Mutating an antibody Fv against a DUF1905 domain-containing protein

The target is a DUF1905 domain-containing protein from the Bacteroidota/Chlorobiota group: MEFDHAFLAPVLLTRGGMTPHKLPLPDSVAEALSDAPTRRMIGTINGEPFRQALHTSKTDGFQFLALSKARMKALDLEQGALVEVELSADPEPDRIDLGDELEAALATDAEARAVWDGLTPGLQRGIAYTVTSAKRAETRASRAADTVRRLREGTHERLKRRW

The starting Fv, numbered sequentially along each chain: VH: EVQLVESGGGLVQPKGSLKLSCAASGFTFSEYGMNWVRQAPGKGLEWVARILNEDNDYATYYADSVKDRFTISRDDSQSMLYLQMNNLKTEDTAMYYCVRPYNKSSRGNVLGYFKYWGQGTLVTVSA VL: DIQMTQSTSSLSASLGDRVTISCRASQDVDFFLNWYQQKPDGTVKVLIYYVYGLASGVPSRFSGSGSGTDYSLTISNLEQEDIATYFCQQTYETTPTFGGGTKLEIK

Folding the sequences together gives this model.
């Protein structure tokens, strides 16, 4: 997959601990993206795929990608590291990544699929994350099956109060 | 716990030679590119030379002011960095610092900021 | 080579002051702009990495800002221990270069 922009970014430490570490965009890249139809980005960080919205630093005005603690650990990153970033504006900003397991499970359950298709994108992303966040395929498959059952029955925690 | 200790400075006449050493400890020396930075009396900092790690073929880089006169080298088995200085000039008079970048990656060996500095060794070139 | 210019070679300020030290690059250096402190005894340490990053053990009264060719180091609430010379450095190119330094004195 080819991306529109490639650059090096430093991993910046977030003072106060309220936001994750930041990967700043060069001003030239941020300017080129200002006309994009969406602020949601797709790309790679040191070869690892990502999809997220751009953030803006309130204090300094630069645009950045957030690095979760999980991604920092998975990529063996620490503050001050230099990482390679490739990215484009997401061509399908409303598309939700289901993962293979959830996609397969929904493909075989029309009732759950109908409930799924009626959810807001925010709910779809939240529910999909409960499946795709598992490291092991068997855990993802188990969570996918449970998710589909709960959607069919109207009992998924995200559909109720919250979790 | 990272330590860099320079030695080999001293008084030398113009056109003479001198070899500086830097003993490294507290980290896996062979994984990092290494640098020399100097400071003439009353002046600012000047980068002098860099040698990359084995994964980057021990590539070397020099400031124009010292090119063809200075040779940077390393001995990974001894955790030692060297600077062979030939055809010395009075403008080479300076405190010489051994410096390690923060990052060990290929790009961090070149583009990394200088995290660890030795205390320096003084070279005086006078007639 | 990229030339780094610190137009103020020396600066006097009072304890508690907010001090700003400027650095200009001869071309864009993106985020590859670092700041170092050299104490009077000659010891050098990194203060700020990649424009904004605060090095470990550096007090939070130090901060960096800037983009493109214009960068600044700010010291809020100046303390006696901040007597030092401050250098900016670009690492955008394979030949890193330093500014000429700004010597900070407490009056």
């Amino acid at each position: 997959m080819e991306f529109d922009h490639a650059f090096l970014a430093p991993v910046l430490l977030t003072r106060g601990g309220m936001t994750p570490h930041k990967l700043p965009l060069p001003d030239s890249v941020a300017e080129a993206l200002s006309d994009a139809p969406t602020r949601r980005m797709i790309g790679t960080i040191n070869g690892e795929p990502f999809r997220q919205a751009l953030h803006t630093s309130k204090t300094d005005g630069f645009q950045f990608l957030a690095l979760s603690k999980a991604r920092m650990k998975a990529l063996d990153l620490e503050q001050g590291a230099l990482v390679e970033v490739e990215l484009s504006a997401d061509p399908e900003p409303d598309r939700i990544d289901l993962g293979d397991e959830l996609e397969a499970a929904l493909a075989t359950d029309a009732e759950a699929r109908a409930v799924w298709d009626g959810l807001t994108p925010g709910l779809q992303r939240g529910i999909a994350y409960t499946v795709t966040s598992a490291k092991r395929a068997e855990t993802r498959a188990s969570r996918a099956a449970d998710t589909v059952r709960r959607l069919r029955e109207g009992t998924h925690e995200r559909l109720k109060r919250r979790w | 716990e990272v330590q860099l200790v320079e030695s080999g400075g001293g008084l030398v006449q113009p056109k003479g030679s001198l070899k500086l050493s830097c003993a490294a400890s507290g980290f896996t020396f062979s994984e990092y590119g290494m640098n020399w930075v100097r400071q003439a009396p009353g002046k600012g900092l000047e980068w002098v030379a860099r040698i990359l790690n084995e994964d980057n073929d021990y590539a070397t880089y020099y400031a124009d002011s010292v090119k063809d006169r200075f040779t940077i080298s390393r001995d990974d088995s001894q955790s030692m960095l060297y600077l062979q200085m030939n055809n010395l000039k009075t403008e080479d008079t300076a405190m010489y610092y051994c410096v390690r970048p923060y990052n060990k990656s290929s790009r961090g060996n070149v583009l990394g900021y200088f995290k660890y500095w030795g205390q320096g060794t003084l070279v005086t070139v006078s007639a | 080579d990229i030339q780094m210019t610190q137009s103020t070679s020396s600066l006097s300020a009072s304890l508690g002051d907010r001090v700003t030290i400027s650095c200009r690059a001869s071309q864009d250096v993106d985020f590859f702009l670092n700041w170092y402190q050299q104490k009077p005894d000659g010891t050098v340490k990194v203060l700020i990495y990649y424009v904004y990053g605060l090095a470990s053990g550096v007090p939070s009264r130090f901060s960096g800002s800037g983009s493109g060719t214009d960068y600044s180091l700010t010291i809020s609430n100046l303390e006696q221990e901040d007597i030092a010379t401050y250098f900016c450095q670009q690492t955008y190119e394979t030949t890193p270069t330093f500014g000429g330094g700004t010597k900070l004195e407490i009056k």

Every structure and binding change here is a computer prediction, not a laboratory measurement.

1. Is predicted binding diminished in the light-chain L54E mutant? No, it is enhanced. Leu54, in CDR-L2, only grazes target Arg15 and Gln79, whereas Glu54 rests against Arg15. An acidic side chain plausibly suits this basic neighbour, although no salt bridge appears. The gain comes even as light-chain Tyr49 loses its hydrogen bond to target Gln79. This mutant becomes the working design.

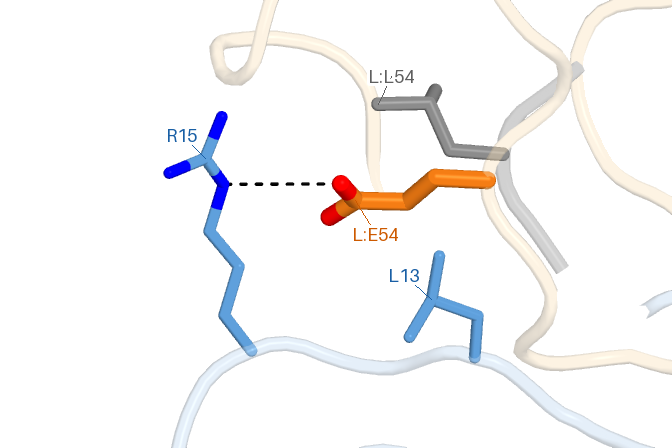
Light-chain L54E beside target Leu13 and Arg15, with the old side chain gray, the new one orange and target residues blue. Dashes in these pictures mark polar contacts in a single prediction; only those that persist from model to model count as bonds in the text.

2. What is the predicted binding consequence of light-chain G53Y? Greatly reduced binding. Gly53, in CDR-L2, lies just within reach of target Leu12 and Leu13. With tyrosine there, the Fv cannot be placed on the target with confidence, so we have no new contacts to read. A bulky, rigid ring may fit poorly so close to the target, and we keep the working design.

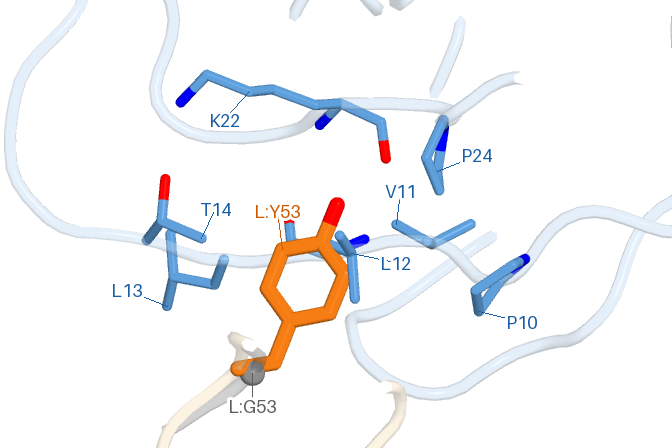
Light-chain G53Y laid onto the earlier design's pose, near target Pro10, Leu12, Leu13, Thr14 and Pro24.

3. Does heavy-chain N103H+R107V outperform the working design in predicted binding? No, it underperforms, and both CDR-H3 mutations are dropped. His103 keeps the hydrogen bond from Asn103 to the backbone of target Gly80 and adds packing on Gly80 and Ala81. Val107 still touches target Leu8 but cannot form the salt bridge that Arg107 makes with target Glu84. The lost charge pair is the likelier cause, though this mutant cannot separate the two changes.

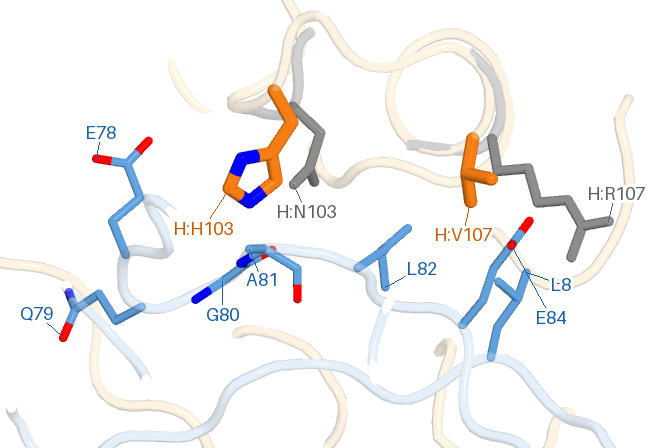
Heavy-chain N103H+R107V with target Leu8, Gly80, Ala81 and Glu84.

4. Is binding expected to be diminished by light-chain F32L? Yes, diminished, so Phe32 stays for now. This CDR-L1 ring lies against target Leu8 and Leu82, while Leu32 meets target Pro10 instead. Light-chain Phe31 loses Pro10, and light-chain Tyr49 gives up target Leu12 and its hydrogen bond to the Leu13 backbone while regaining the one to Gln79. Leucine is hydrophobic too, so the cost may lie in how its shape rearranges the packing.

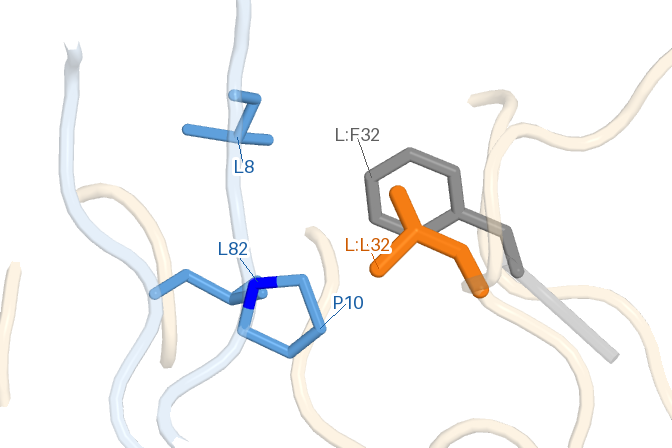
Light-chain F32L with target Leu8, Pro10 and Leu82.

5. What do heavy-chain Y102N+light-chain E54L do to predicted binding? They reduce it, and neither is kept. Tyr102, in CDR-H3, covers target Glu78, Gln79 and Gly80, hydrogen-bonding to Glu78 and the Gln79 backbone. The shorter Asn102 only bonds to the Gly80 backbone. Leu54 exchanges packing on target Arg15 for a backbone-to-backbone hydrogen bond with target Leu13. Light-chain Phe32 also leaves target Leu8, and light-chain Tyr49 loses its bond to Leu13. Since E54L undoes an earlier gain, we cannot pin the loss on Asn102.

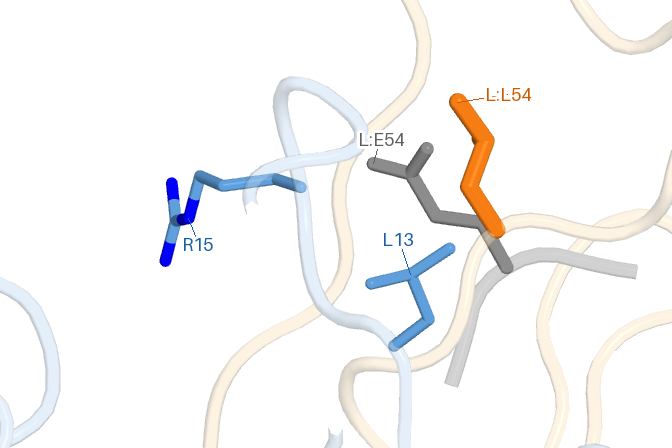
Light-chain E54L with target Leu13 and Arg15.

6. Does light-chain D30M+Y52L outperform the working design? No, it is predicted to underperform badly and is discarded. Asp30, in CDR-L1, only brushes target Pro26 and Asp27, but Tyr52, in CDR-L2, lies against target Leu12, Asp60 and Phe62. The mutant yields no reliable placement. Losing a broad aromatic face is a reasonable explanation, although Met30 may share the responsibility.

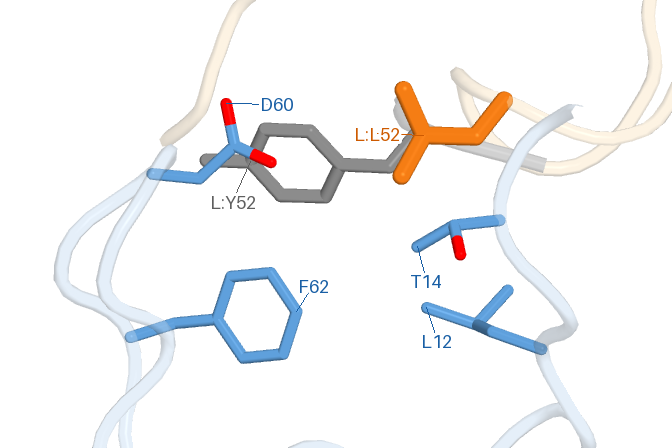
Light-chain Y52L with target Leu12, Thr14, Asp60 and Phe62.

7. Is modelled binding diminished by light-chain G53E? No, it is enhanced, and this becomes the working design. Where glycine scarcely reaches the target, Glu53 packs on target Leu12 and Leu13 and hydrogen-bonds to the Leu13 and Thr14 backbone and to Gln79. Unlike tyrosine, glutamate is slender and flexible, which probably lets it bring its carboxylate to the target's backbone amides. Around it, heavy-chain Asn103 and Val110 pick up target Leu82 and Leu8, respectively, and light-chain Phe32 leaves Leu8. Light-chain Tyr49 trades target Leu12 and Leu13 for a hydrogen bond to Gln79.

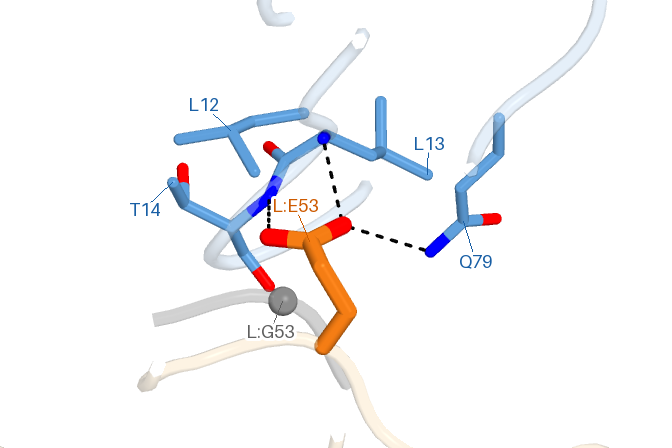
Light-chain G53E with target Leu12, Leu13, Thr14 and Gln79.

8. What is the expected binding consequence of light-chain D30G+Y52F? Enhanced binding, so both mutations are carried forward. In the working design, Asp30 touches target Pro26 and sits close to the like charge of target Asp27, whereas Gly30 makes no lasting contact. Phe52 covers the same target residues as Tyr52: Leu12, Thr14, Asp60 and Phe62. Relief of charge repulsion may explain the gain, but removing the tyrosine hydroxyl could also contribute.

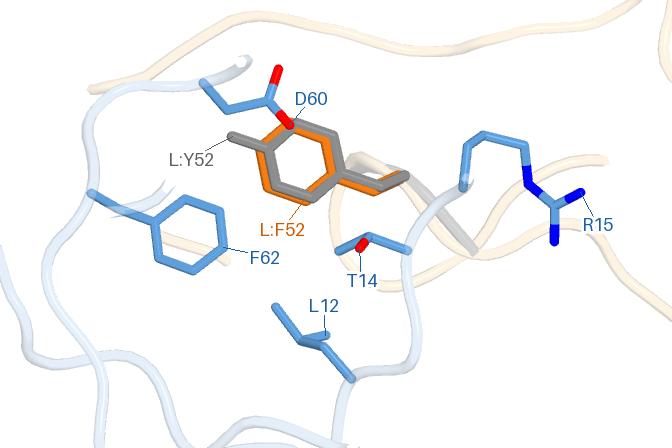
Light-chain Y52F with target Leu12, Thr14, Arg15, Asp60 and Phe62.

9. Does light-chain F52H outperform the working design in predicted binding? No, it underperforms, and Phe52 stays. Of the target residues under the phenyl ring, His52 retains Asp60 and lets go of Leu12, Thr14 and Phe62. Light-chain Phe31 picks up target Leu12, and heavy-chain Arg107 stops packing on target Glu84. A smaller, more polar ring seems a poor cover for this partly hydrophobic patch.

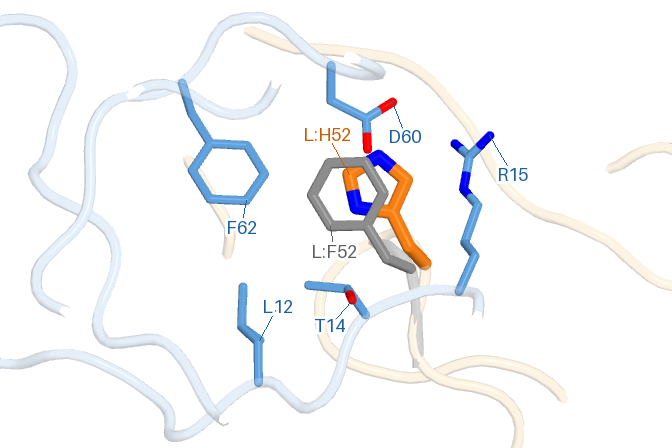
Light-chain F52H with target Leu12, Thr14, Asp60 and Phe62.

10. Is predicted binding diminished by light-chain F52Y+E53N? Yes, sharply, and the pair is dropped. Tyr52 holds target Asp60 and Phe62 but loses Leu12 and Thr14. Asn53 only skims target Leu12, Leu13 and Gln79, making none of the hydrogen bonds of Glu53. Tyrosine served at position 52 in earlier working designs, so suspicion falls mainly on the shorter, uncharged asparagine, though it is not tested alone.

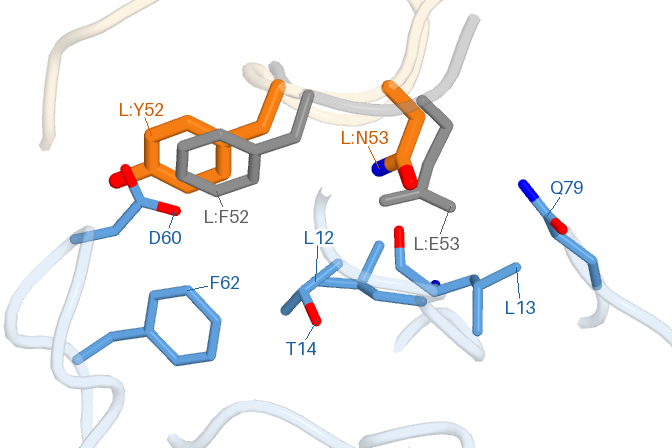
Light-chain F52Y+E53N with target Leu12, Leu13, Thr14, Asp60, Phe62 and Gln79.

11. What does heavy-chain N109R do to computed binding? It leaves it essentially unaltered, and we keep Asn109. This CDR-H3 asparagine has no persistent contact, while Arg109 reaches target Leu8 and forms a salt bridge with target Glu84. Heavy-chain Arg107, however, loses its packing on that same glutamate. The arginines may be sharing one partner, so that the added one brings little.

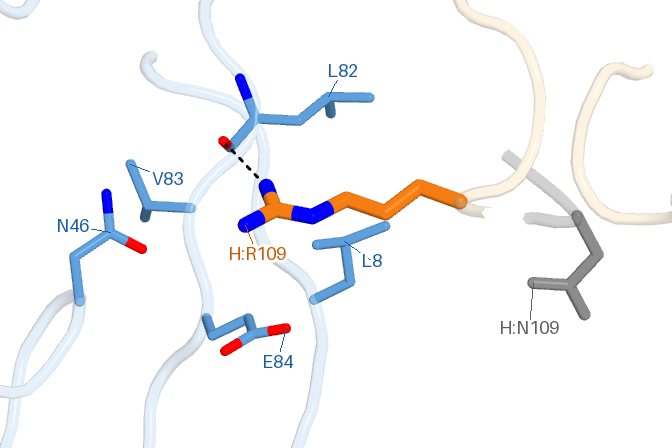
Heavy-chain N109R, with the old binder laid onto the new pose, near target Leu8, Leu82 and Glu84.

12. Does heavy-chain V110N outperform the working design? No, they are predicted to perform alike, and the working design stands. Val110, in CDR-H3, leans on target Leu8, and the polar Asn110 has no regular partner on the target. That small hydrophobic contact appears dispensable.

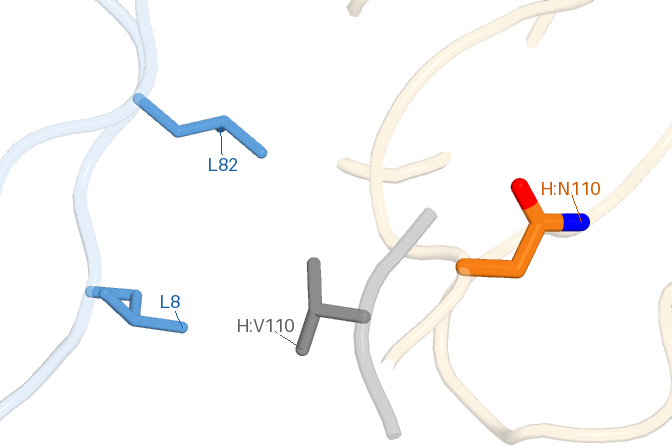
Heavy-chain V110N with target Leu8 and Leu82.

13. Is predicted binding diminished by heavy-chain V110N+light-chain F32V? No, it is enhanced, and both enter the working design. Asn110 only brushes target Leu8 and Leu82. Val32 keeps the contact of Phe32 with target Leu82 but releases Pro10. Light-chain Asp28 now hydrogen-bonds to target Ser28 and to the backbone of Asp27 and Ser28. Meanwhile, heavy-chain Asn103 loses target Gly80 and Leu82, and light-chain Glu53 stops packing on target Leu13. Because V110N alone changes little, the gain points to Val32, by itself or together with Asn110. Compact valine may let CDR-L1 settle against the target helix while holding Leu82, a contact that leucine loses.

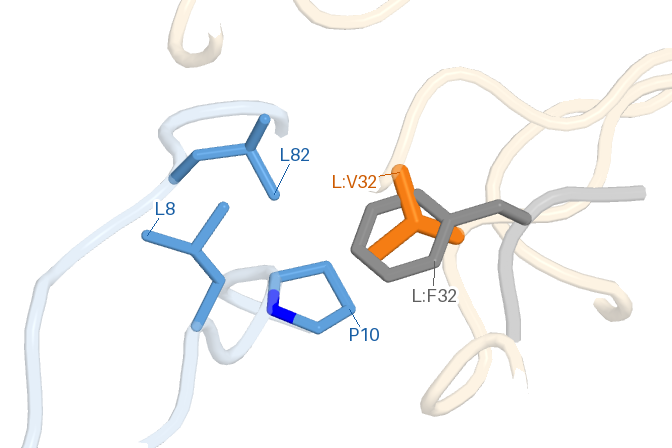
Light-chain F32V with target Leu8, Pro10 and Leu82.

14. What is the modelled binding consequence of heavy-chain N103W? Practically unaltered binding, so Asn103 remains. By now this asparagine makes only glancing contact with target Gly80 and Ala81. Trp103 packs on Ala81, but resting a large ring on so small a side chain probably buries too little surface to matter.

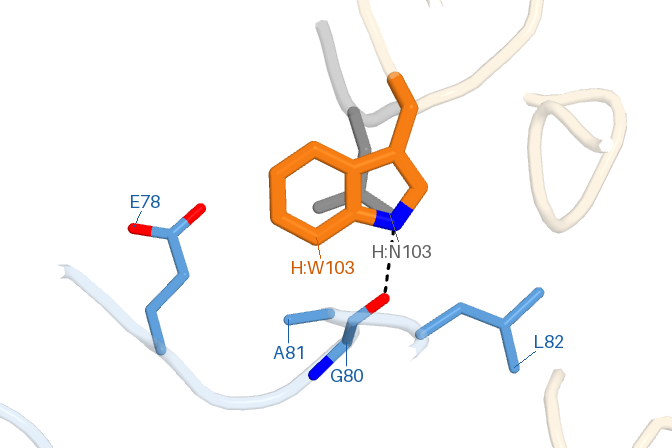
Heavy-chain N103W with target Glu78, Gly80, Ala81 and Leu82.

15. Does light-chain F31W outperform the working design in predicted binding? No, it underperforms, and we keep Phe31. This CDR-L1 ring nestles among target Pro10, Pro24, Leu25 and Phe62. Trp31 retains the prolines and Phe62 and exchanges packing on Leu25 for a hydrogen bond to its backbone. The contacts do not clearly explain the loss, though the larger indole may fit less comfortably.

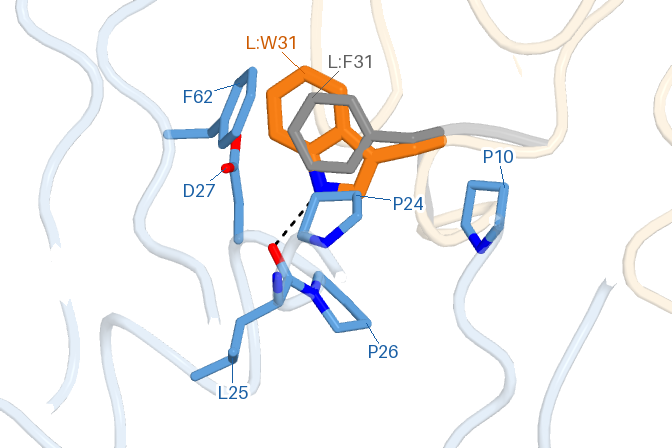
Light-chain F31W with target Pro10, Pro24, Leu25 and Phe62.

The best design overall is mutant 13, which carries heavy-chain V110N and light-chain D30G+F32V+Y52F+G53E+L54E. It is predicted to bind far better than the starting Fv, with a confidently modelled interface.

Its sequence: VH: EVQLVESGGGLVQPKGSLKLSCAASGFTFSEYGMNWVRQAPGKGLEWVARILNEDNDYATYYADSVKDRFTISRDDSQSMLYLQMNNLKTEDTAMYYCVRPYNKSSRGNNLGYFKYWGQGTLVTVSA VL: DIQMTQSTSSLSASLGDRVTISCRASQDVGFVLNWYQQKPDGTVKVLIYYVFEEASGVPSRFSGSGSGTDYSLTISNLEQEDIATYFCQQTYETTPTFGGGTKLEIK

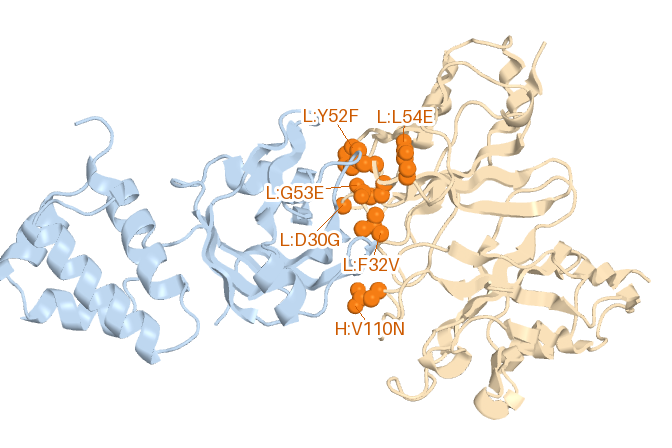
The whole final complex, with the target pale blue, the binder pale orange and side chains that differ from the start as orange spheres.

So what does this target want from a binder? The predictions favor an interface carried mostly by the light chain, with aromatic rings over the target's hydrophobic strand residues. Light-chain Phe31 covers target Pro10, Pro24 and Phe62, and light-chain Phe52 covers target Leu12 and Phe62. Light-chain Tyr50 lies on target Pro10, Leu12, Gly80 and Leu82, and light-chain Tyr92 on target Leu8, though neither tyrosine is varied here. Light-chain position 32 does well with a compact valine against target Leu82, at least alongside heavy-chain Asn110.

Around that core, the predictions favor well-placed polar groups. Light-chain Glu53 bonds to the backbone of target Leu13 and Thr14 and joins light-chain Tyr49 at target Gln79. Light-chain position 54 prefers glutamate to leucine, although its contact with target Arg15 does not persist in the final model. Light-chain Asp28, Ser67 and Gly68 hold the target helix at Asp27 and Ser28, and heavy-chain Arg107 pairs with target Glu84.

In the light chain, the predictions argue against tryptophan at 31, leucine at 32, histidine at 52 and tyrosine at 53. On the weaker evidence of paired mutations, they also discourage an acid at light-chain 30, leucine at light-chain 52, asparagine at light-chain 53 and removal of heavy-chain Arg107. Extra contacts from heavy-chain Trp103 or Arg109 bring no predicted gain.